Biochemist: How does an antibody grip a surface where acidic and basic side chains lie among exposed hydrophobic ones? That is the problem at this site on a C_GCAxxG_C_C family protein from Faecalibaculum.

The target is: MSLVEYGEKYYREGGYNCAESVLHAANEYYGLGLHEHDMRCMAGFGGGMFVGSVCGTLVGAQAALSAMIIEVKAHDQMEEIRPASQRLHRNFRNAYNAVECKDIKKDWHTKELKCWKTVEQACRVLEQTVNELELPQAA

The starting Fv is: VH: EVQLVQSGAEVKKPGESLKISCKGSGYSSTYLYIGWVRQMPGKGLEWMGIILFYDSRARYSPSFQGQVTISADKSITTAYLQWSSLKASDTAMYYCARRTLALTLDYWGQGTLVTVSS VL: DIVMTQTPLSSPVTLGQPASISCRSSQSLAQADGIADLSWLQQRPGQPPRLLIYDNSNRASGVPDRFSGSGAGTDFTLKISRVEAEDVGVYYCMQYLQRPYTFGGGTKVEIK

Structure prediction before any mutation:
């Protein structure tokens, strides 16, 4: 299954929010080794933290990228996590022309699909970023 | 502090083999990438290829594919550039440079001059 | 392969005056936000290359603010606001949008 197909599984079939769906999809696709309990920390990032702030799909993608790169803590690996995160953010902005949920919903949300198109595109942005960085592929 | 130290200058004859080295220090990342760049006498810079230390996977510019071998020894944080049979046209300065997840080449070695003449 | 074309080949400059170096790519390096996968390198006489600018406009650590990068799409410029004697050397642009990474032919800056 592709990363986008896992995103659909979790968002449309599983009923997870946008942040949860991106991280769960990435966890399964890349083999990140995150446990179910670990991923519950994404729950509060849906709906731009329920106030239309930063898009939950960006948060979910960032969490996946961090899990790929960081062994212990960010300050040990600033030369990796900083540029990787900046590239993710750049690719996200290129795809949506915004980063906040309230602005993205104007073009990407529908009554029928809710935020599915946002989740789909965020999965593509994450995969693009991982490929550009040439990160190790998990099994 | 990041340092890349290359092996010393080489004078060789056509047909001889050669392996030059680039030893890194001052970093502790599993995402270390070392690129090799050729500069022919009086000419510009040419990207030859890159080695990904985490799996020792080398990737080459098409112009250098099959012409050189790039390898690494992770245990001593060292990358290598190797020729099986040198040509006079291989006379050049060879630089190694670090690439991180920033993708550009941010720290450069001092260069290794390779002279190939009869 | 992305071809990088630099102009001028040589830029003799009076000390204290500005210099402007141009780089053109055979295809767009631009992103929607104006950041591009483009670097500028300086090679002083007898020295290895040194990173000056990355991502089109970001100065590398320790690079004086008289150096600036700008541009979009296929056209990029390195400017030196006031040339100093230590700025003599050859300047290269480099793209890292796709492999193989490629360099411009270089621009020699010298004091006249």
């Amino acid at each position: 299954m592709s990363l986008v197909e896992y995103g659909e599984k979790y968002y449309r079939e599983g009923g997870y929010n946008c942040a949860e769906s991106v991280l769960h999809a990435a966890n399964e696709y890349y083999g990140l080794g995150l446990h179910e309990h670990d991923m519950r920390c994404m729950a509060g990032f849906g709906g731009g933290m329920f106030v239309g702030s930063v898009c939950g799909t960006l948060v979910g993608a960032q969490a996946a990228l961090s899990a790929m790169i960081i062994e212990v803590k960010a300050h040990d690996q600033m030369e990796e996590i900083r540029p990787a995160s900046q590239r993710l953010h750049r690719n996200f902005r290129n795809a949506y022309n915004a980063v906040e949920c309230k602005d993205i919903k104007k073009d990407w949300h529908t009554k029928e699909l809710k935020c599915w198109k946002t989740v789909e595109q965020a999965c593509r942005v994450l995969e693009q970023t991982v490929n550009e960085l040439e990160l190790p592929q998990a099994a | 502090e990041v340092q890349l130290v290359q092996s010393g200058a080489e004078v060789k004859k056509p047909g001889e083999s050669l392996k030059i080295s680039c030893k890194g220090s001052g970093y502790s990342s599993t995402y270390l990438y070392i690129g090799w760049v050729r500069q022919m006498p009086g000419k510009g810079l040419e990207w030859m290829g890159i080695i990904l230390f985490y799996d020792s996977r080398a990737r080459y510019s098409p112009s250098f594919q099959g012409q050189v071998t790039i390898s690494a020894d992770k245990s001593i944080t060292t990358a290598y550039l190797q020729w099986s049979s040198l040509k006079a046209s291989d006379t050049a300065m060879y630089y190694c440079a670090r690439r991180t997840l920033a993708l550009t080449l941010d720290y450069w070695g001092q260069g290794t001059l390779v002279t190939v003449s009869s | 392969d992305i071809v990088m074309t630099q102009t001028p080949l040589s830029s003799p400059v009076t000390l204290g005056q500005p210099a402007s170096i141009s780089c053109r790519s055979s295809q767009s390096l631009a992103q929607a936000d104006g950041i591009a996968d483009l670097s500028w390198l300086q090679q002083r006489p007898g020295q290895p290359p040194r990173l000056l600018i990355y991502d089109n406009s970001n100065r590398a650590s320790g690079v004086p603010d008289r150096f600036s990068g700008s541009g979009a799409g296929t056209d990029f410029t390195l400017k030196i606001s006031r040339v100093e004697a230590e700025d003599v050397g050859v300047y290269y642009c480099m793209q890292y949008l796709q492999r193989p990474y490629t360099f411009g032919g270089g621009t020699k800056v010298e004091i006249k």

Structural biologist: The structures are computer models, and effects on binding are predicted from them, not measured. Numbering runs sequentially along each chain. Binder residues carry VH or VL, and the rest are the target's.

Biochemist: What happens with VL A32H and VL D37Y?

Structural biologist: The mutant ranks far lower than the start. VL A32 lies against N94 and hydrogen-bonds to it through the backbone, while VL D37 forms salt bridges with R87 and R90. With both changes, no reliable binding arrangement emerges. Lost charge pairing or crowding by the rings could be responsible.

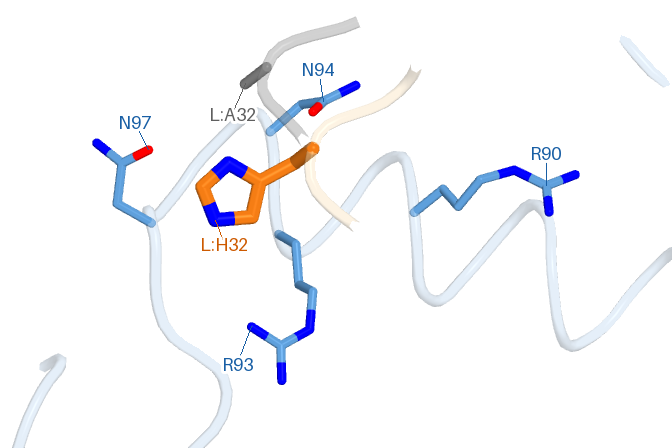
VL A32H near R90, R93, N94 and N97, with the old side chain gray, the new one orange and target residues blue. Dashes in these pictures mark polar contacts in a single prediction; the description keeps to bonds found in a majority of the models.

Biochemist: And VH T30Y with VL A32L?

Structural biologist: It ranks about level, so the start stays. VH Y30 rests on E71, which the threonine only grazes. VL L32 gives up N94 to lie against R90 and R93, and VL D33 gains a salt bridge with R93. The gains and losses may cancel.

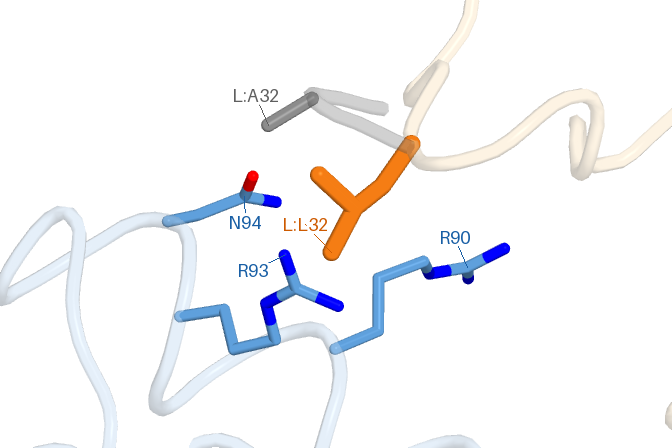
VL A32L near R90, R93 and N94, with the old binder laid onto the new pose.

Biochemist: What about VH Y33R with VH L103N?

Structural biologist: That pair ranks far lower. In the start, VH Y33 hydrogen-bonds to the backbone of L133 and E134, and VH L103 leans on R87. The mutant cannot be placed on the target with confidence, so there are no new contacts to interpret.

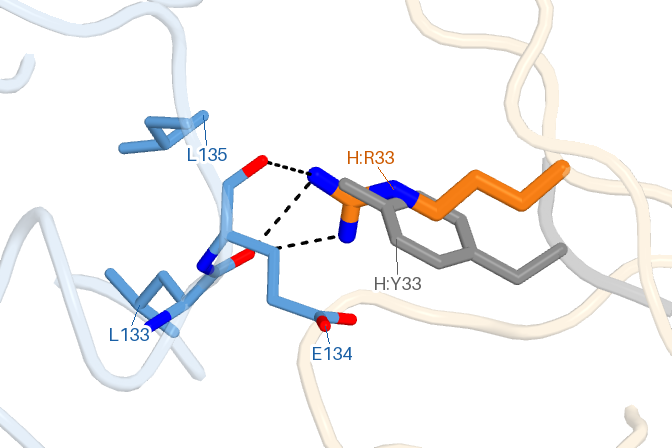
VH Y33R beside L133, E134 and L135.

Biochemist: And VH L103Q alone?

Structural biologist: It too ranks far lower, with no dependable model of the complex. Leucine probably suits the hydrocarbon stretch of R87's side chain, where a polar amide of similar size is a poor substitute.

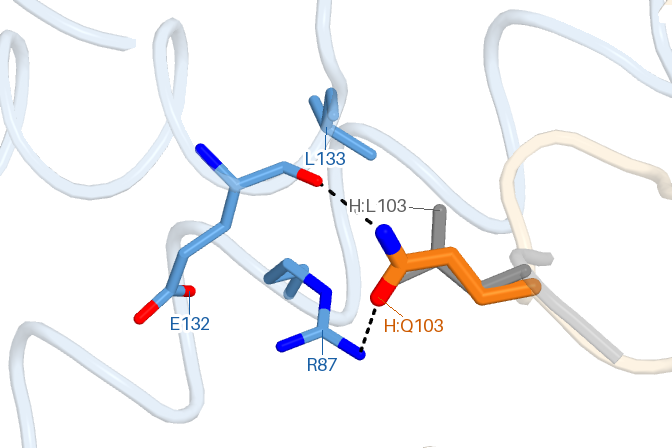
VH L103Q with R87, E132 and L133.

Biochemist: How do VH Y31L and VL R99K fare together?

Structural biologist: They rank far higher, giving the best design so far. VH Y31 touches I69, E80, L135 and P136 and hydrogen-bonds to the M68 backbone, whereas leucine keeps just I69 and P136. VL K99 preserves the salt bridge to E134. A smaller hydrophobe may fit more comfortably, but the contacts don't explain the gain or show which change supplies it.

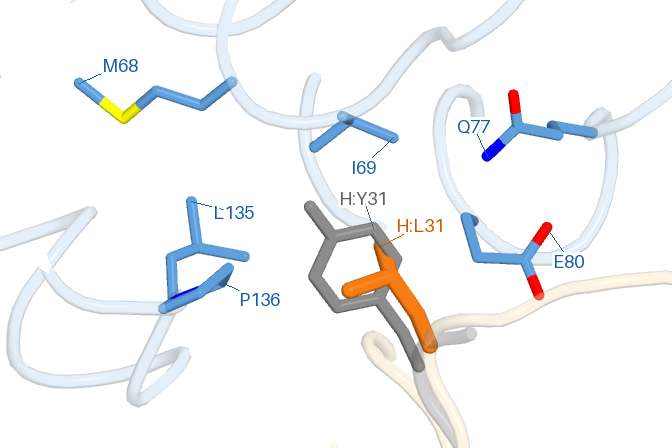
VH Y31L among I69, E80, L135 and P136.

Biochemist: What does adding VL L97R do?

Structural biologist: The mutant ranks higher and is carried forward. The leucine has no consistent partner, while arginine reaches E132 to form a salt bridge. That apparently outweighs its closeness to the positive R87 and the loss of the bridge between VL D37 and R90.

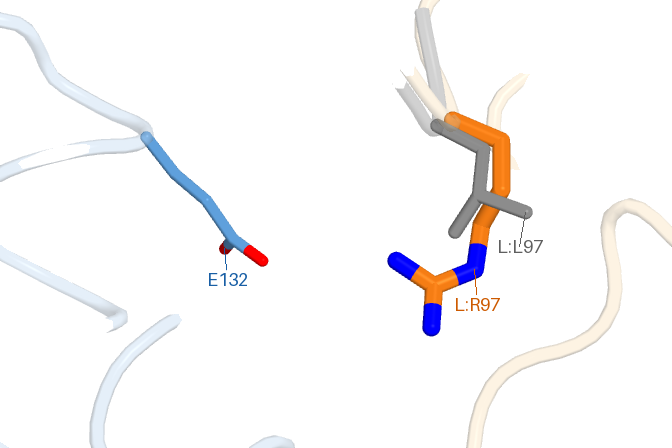
VL L97R beside E132.

Biochemist: And VL I35V?

Structural biologist: The ranking is about the same, so isoleucine stays. Valine touches R90, whereas isoleucine has no steady contact in this background, but that brings no evident advantage.

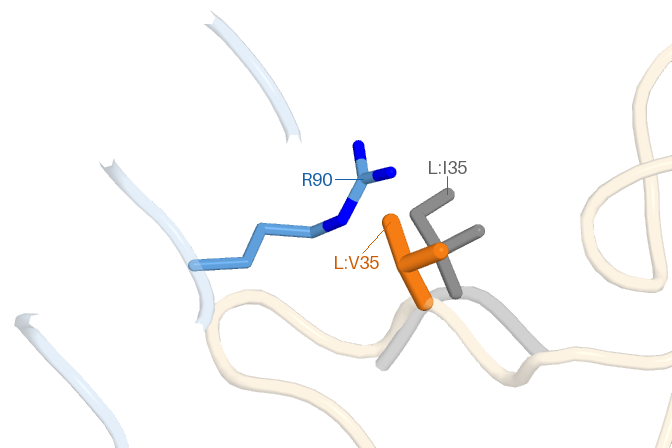
VL I35V beside R90.

Biochemist: What about VL Q31Y?

Structural biologist: This ranks higher and becomes the best design so far. Glutamine lies against R90 and hydrogen-bonds to N94. Tyrosine covers both and hydrogen-bonds to R87, so a broad ring with a polar tip seems to suit this helix face. VL D55 also gains a salt bridge with R90, and VL R97 no longer sits close to R87.

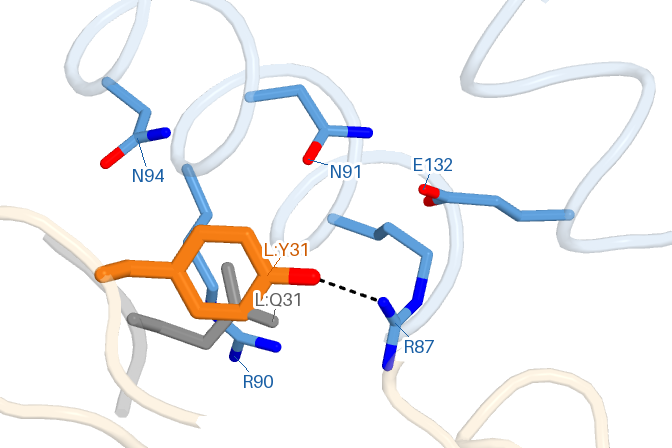
VL Q31Y with R87, R90 and N94.

Biochemist: Suppose VH L31K comes with VH L103Q?

Structural biologist: Then the design ranks far lower. VH L31 nestles against I69 and E80, while lysine instead hydrogen-bonds to the backbone of M68 and I69. VH Q103 only skims R87 and L133, where leucine sits snugly, and VH L101 loses L133 too. Given its earlier result alone, the glutamine may be enough to explain the drop.

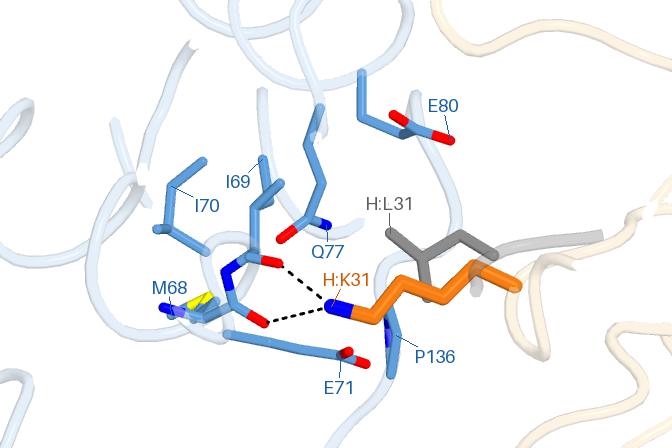
VH L31K near M68, I69 and E80.

Biochemist: And VH L31H with VH A102S?

Structural biologist: Again the mutant ranks far lower. Histidine hydrogen-bonds to E80 but loses leucine's contact with I69. At VH 102, alanine and serine both just brush P83 and R87. Lost hydrophobic contact is a plausible cause, though the serine cannot be ruled out.

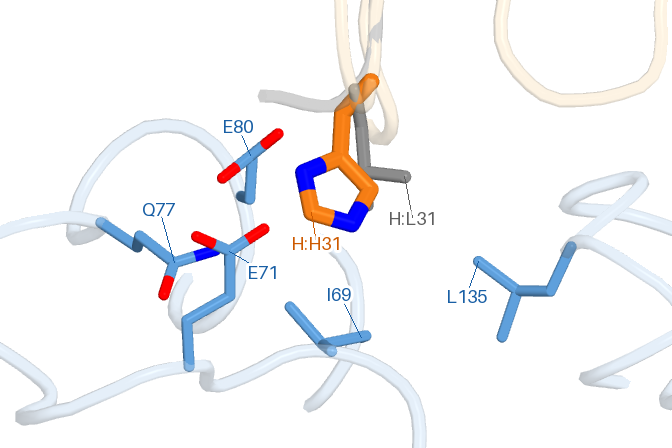
VH L31H near I69, E80 and L135.

Biochemist: How does VL I35V do now that VL Y31 is present?

Structural biologist: It ranks essentially level and is not kept. Both side chains touch R90 here, so isoleucine's extra carbon seems to matter little.

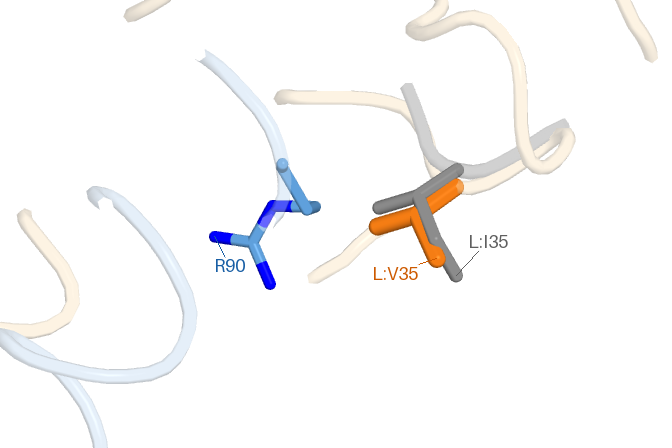
VL I35V and target R90.

Biochemist: What about VH Y54K with the reversal VL Y31Q?

Structural biologist: The ranking hardly moves, and neither change is kept. Lysine retains the tyrosine's contact with P136 and adds a salt bridge to E71. VL Q31 keeps R90 but lets go of R87 and N94, and VL D55 loses its bridge to R90. Since glutamine ranks below tyrosine there, the lysine may be offsetting a loss.

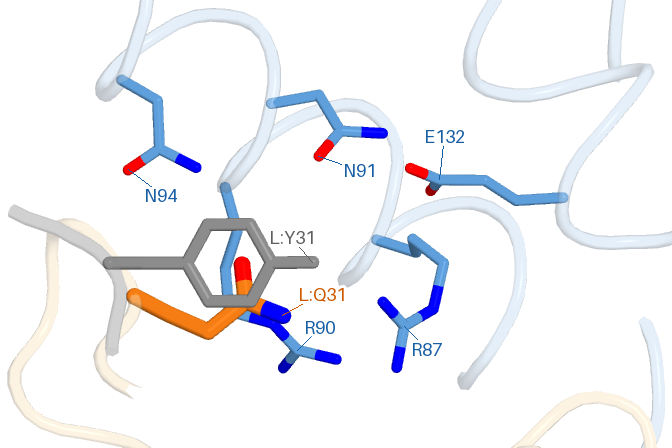
VL Y31Q with R87, R90 and N94.

Biochemist: And VH Y54K with VH S29G?

Structural biologist: That combination ranks higher, and both changes are kept. Lysine again pairs with E71, this time leaving P136. Glycine loses serine's hydrogen bond to E80, but VH Y27 and the VH T30 backbone now bond to E80, and VH T30 also bonds to Q77. Meanwhile VH R98 loses E79 and VH L101 loses L135. Glycine may let the loop resettle, though neither change is tested alone.

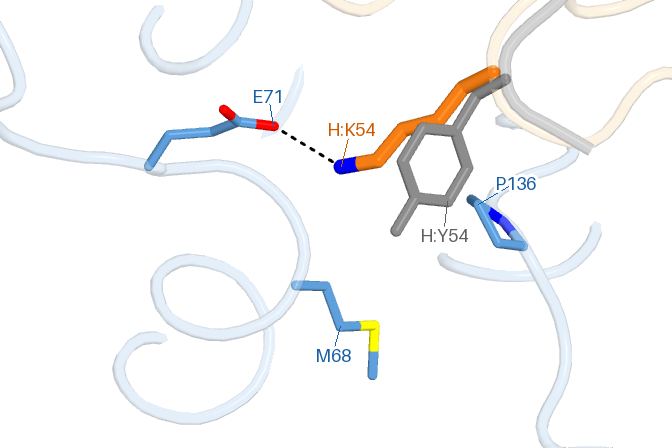
VH Y54K with M68, E71 and P136.

Biochemist: What comes of VH R99P with VH L101I?

Structural biologist: It ranks far lower. VH R99 forms a salt bridge with E134 and a hydrogen bond to the L133 backbone. Proline does neither, and VH Y33 loses its bond to the E134 backbone. Isoleucine keeps leucine's contacts with E80 and P83 and adds L133, so proline, which also constrains the loop, is the likelier cause.

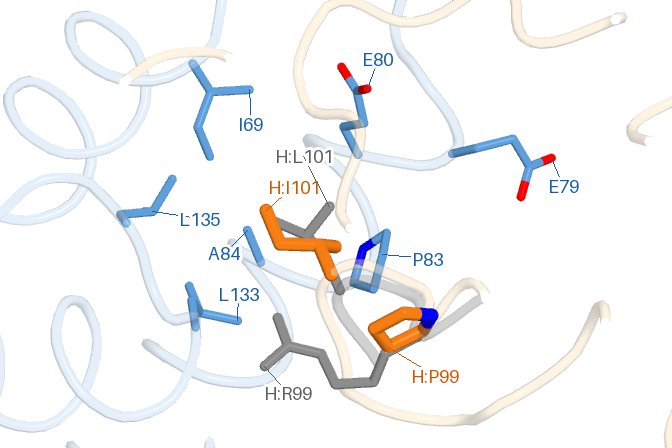
VH L101I and VH R99P near E80, P83, L133 and L135.

Biochemist: And VH L52Y with VL Y101I?

Structural biologist: This mutant also ranks far lower. VH Y52 trades leucine's contact with P136 for packing and a hydrogen bond at E134, which VH R59 no longer rests against. VL Y101 grazes E132 and E134, while isoleucine makes no lasting contact. Crowding around E134 is possible, but the contacts don't settle the cause.

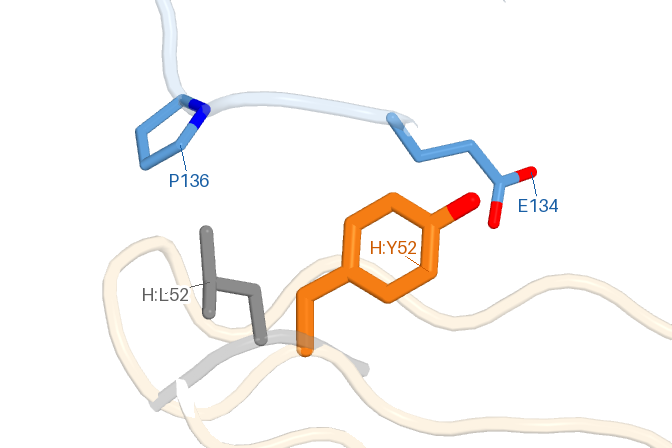
VH L52Y beside E134 and P136.

Biochemist: Which design is best overall?

Structural biologist: The one carrying VH S29G, VH Y31L and VH Y54K with VL Q31Y, VL L97R and VL R99K. It ranks far higher than the start, and its interface is predicted with confidence.

Its sequence is: VH: EVQLVQSGAEVKKPGESLKISCKGSGYSGTLLYIGWVRQMPGKGLEWMGIILFKDSRARYSPSFQGQVTISADKSITTAYLQWSSLKASDTAMYYCARRTLALTLDYWGQGTLVTVSS VL: DIVMTQTPLSSPVTLGQPASISCRSSQSLAYADGIADLSWLQQRPGQPPRLLIYDNSNRASGVPDRFSGSGAGTDFTLKISRVEAEDVGVYYCMQYRQKPYTFGGGTKVEIK

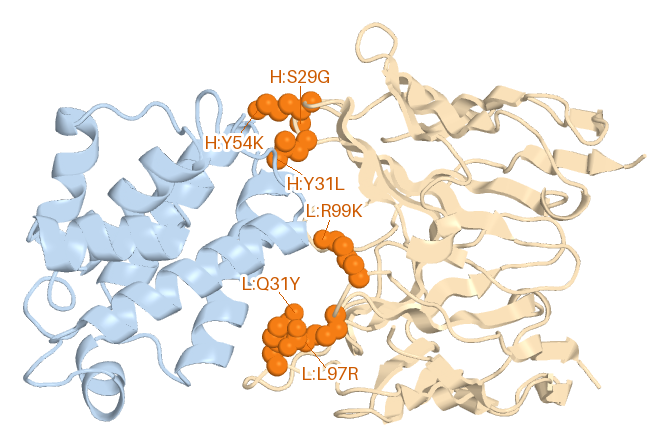
The whole final complex, with the target pale blue, the binder pale orange and side chains that differ from the start as orange spheres.

Biochemist: So what does this target want from a binder?

Structural biologist: The predictions favor charges matched patch by patch: VH R99 and VL K99 at E134, VH K54 at E71, and VL D37 at R87 and R90. They also favor VL R97, although its bridge to E132 is not among the final model's contacts.

Between the charges, they favor leucines: VH L31 on I69, VH L52 on P136, and VH L103 on R87 and L133. Tyrosines combine packing with hydrogen bonds, VL Y31 along the helix from R87 to N94 and VH Y33 at L133 and E134, while VH Y27 and VH T30 supply hydrogen bonds to E80. VL 35 accepts isoleucine or valine.

The clearest thing to avoid is a polar amide at VH 103. Paired changes also argue, less directly, against lysine or histidine at VH 31, proline at VH 99, tyrosine at VH 52, and giving up VH Y33 or VL D37.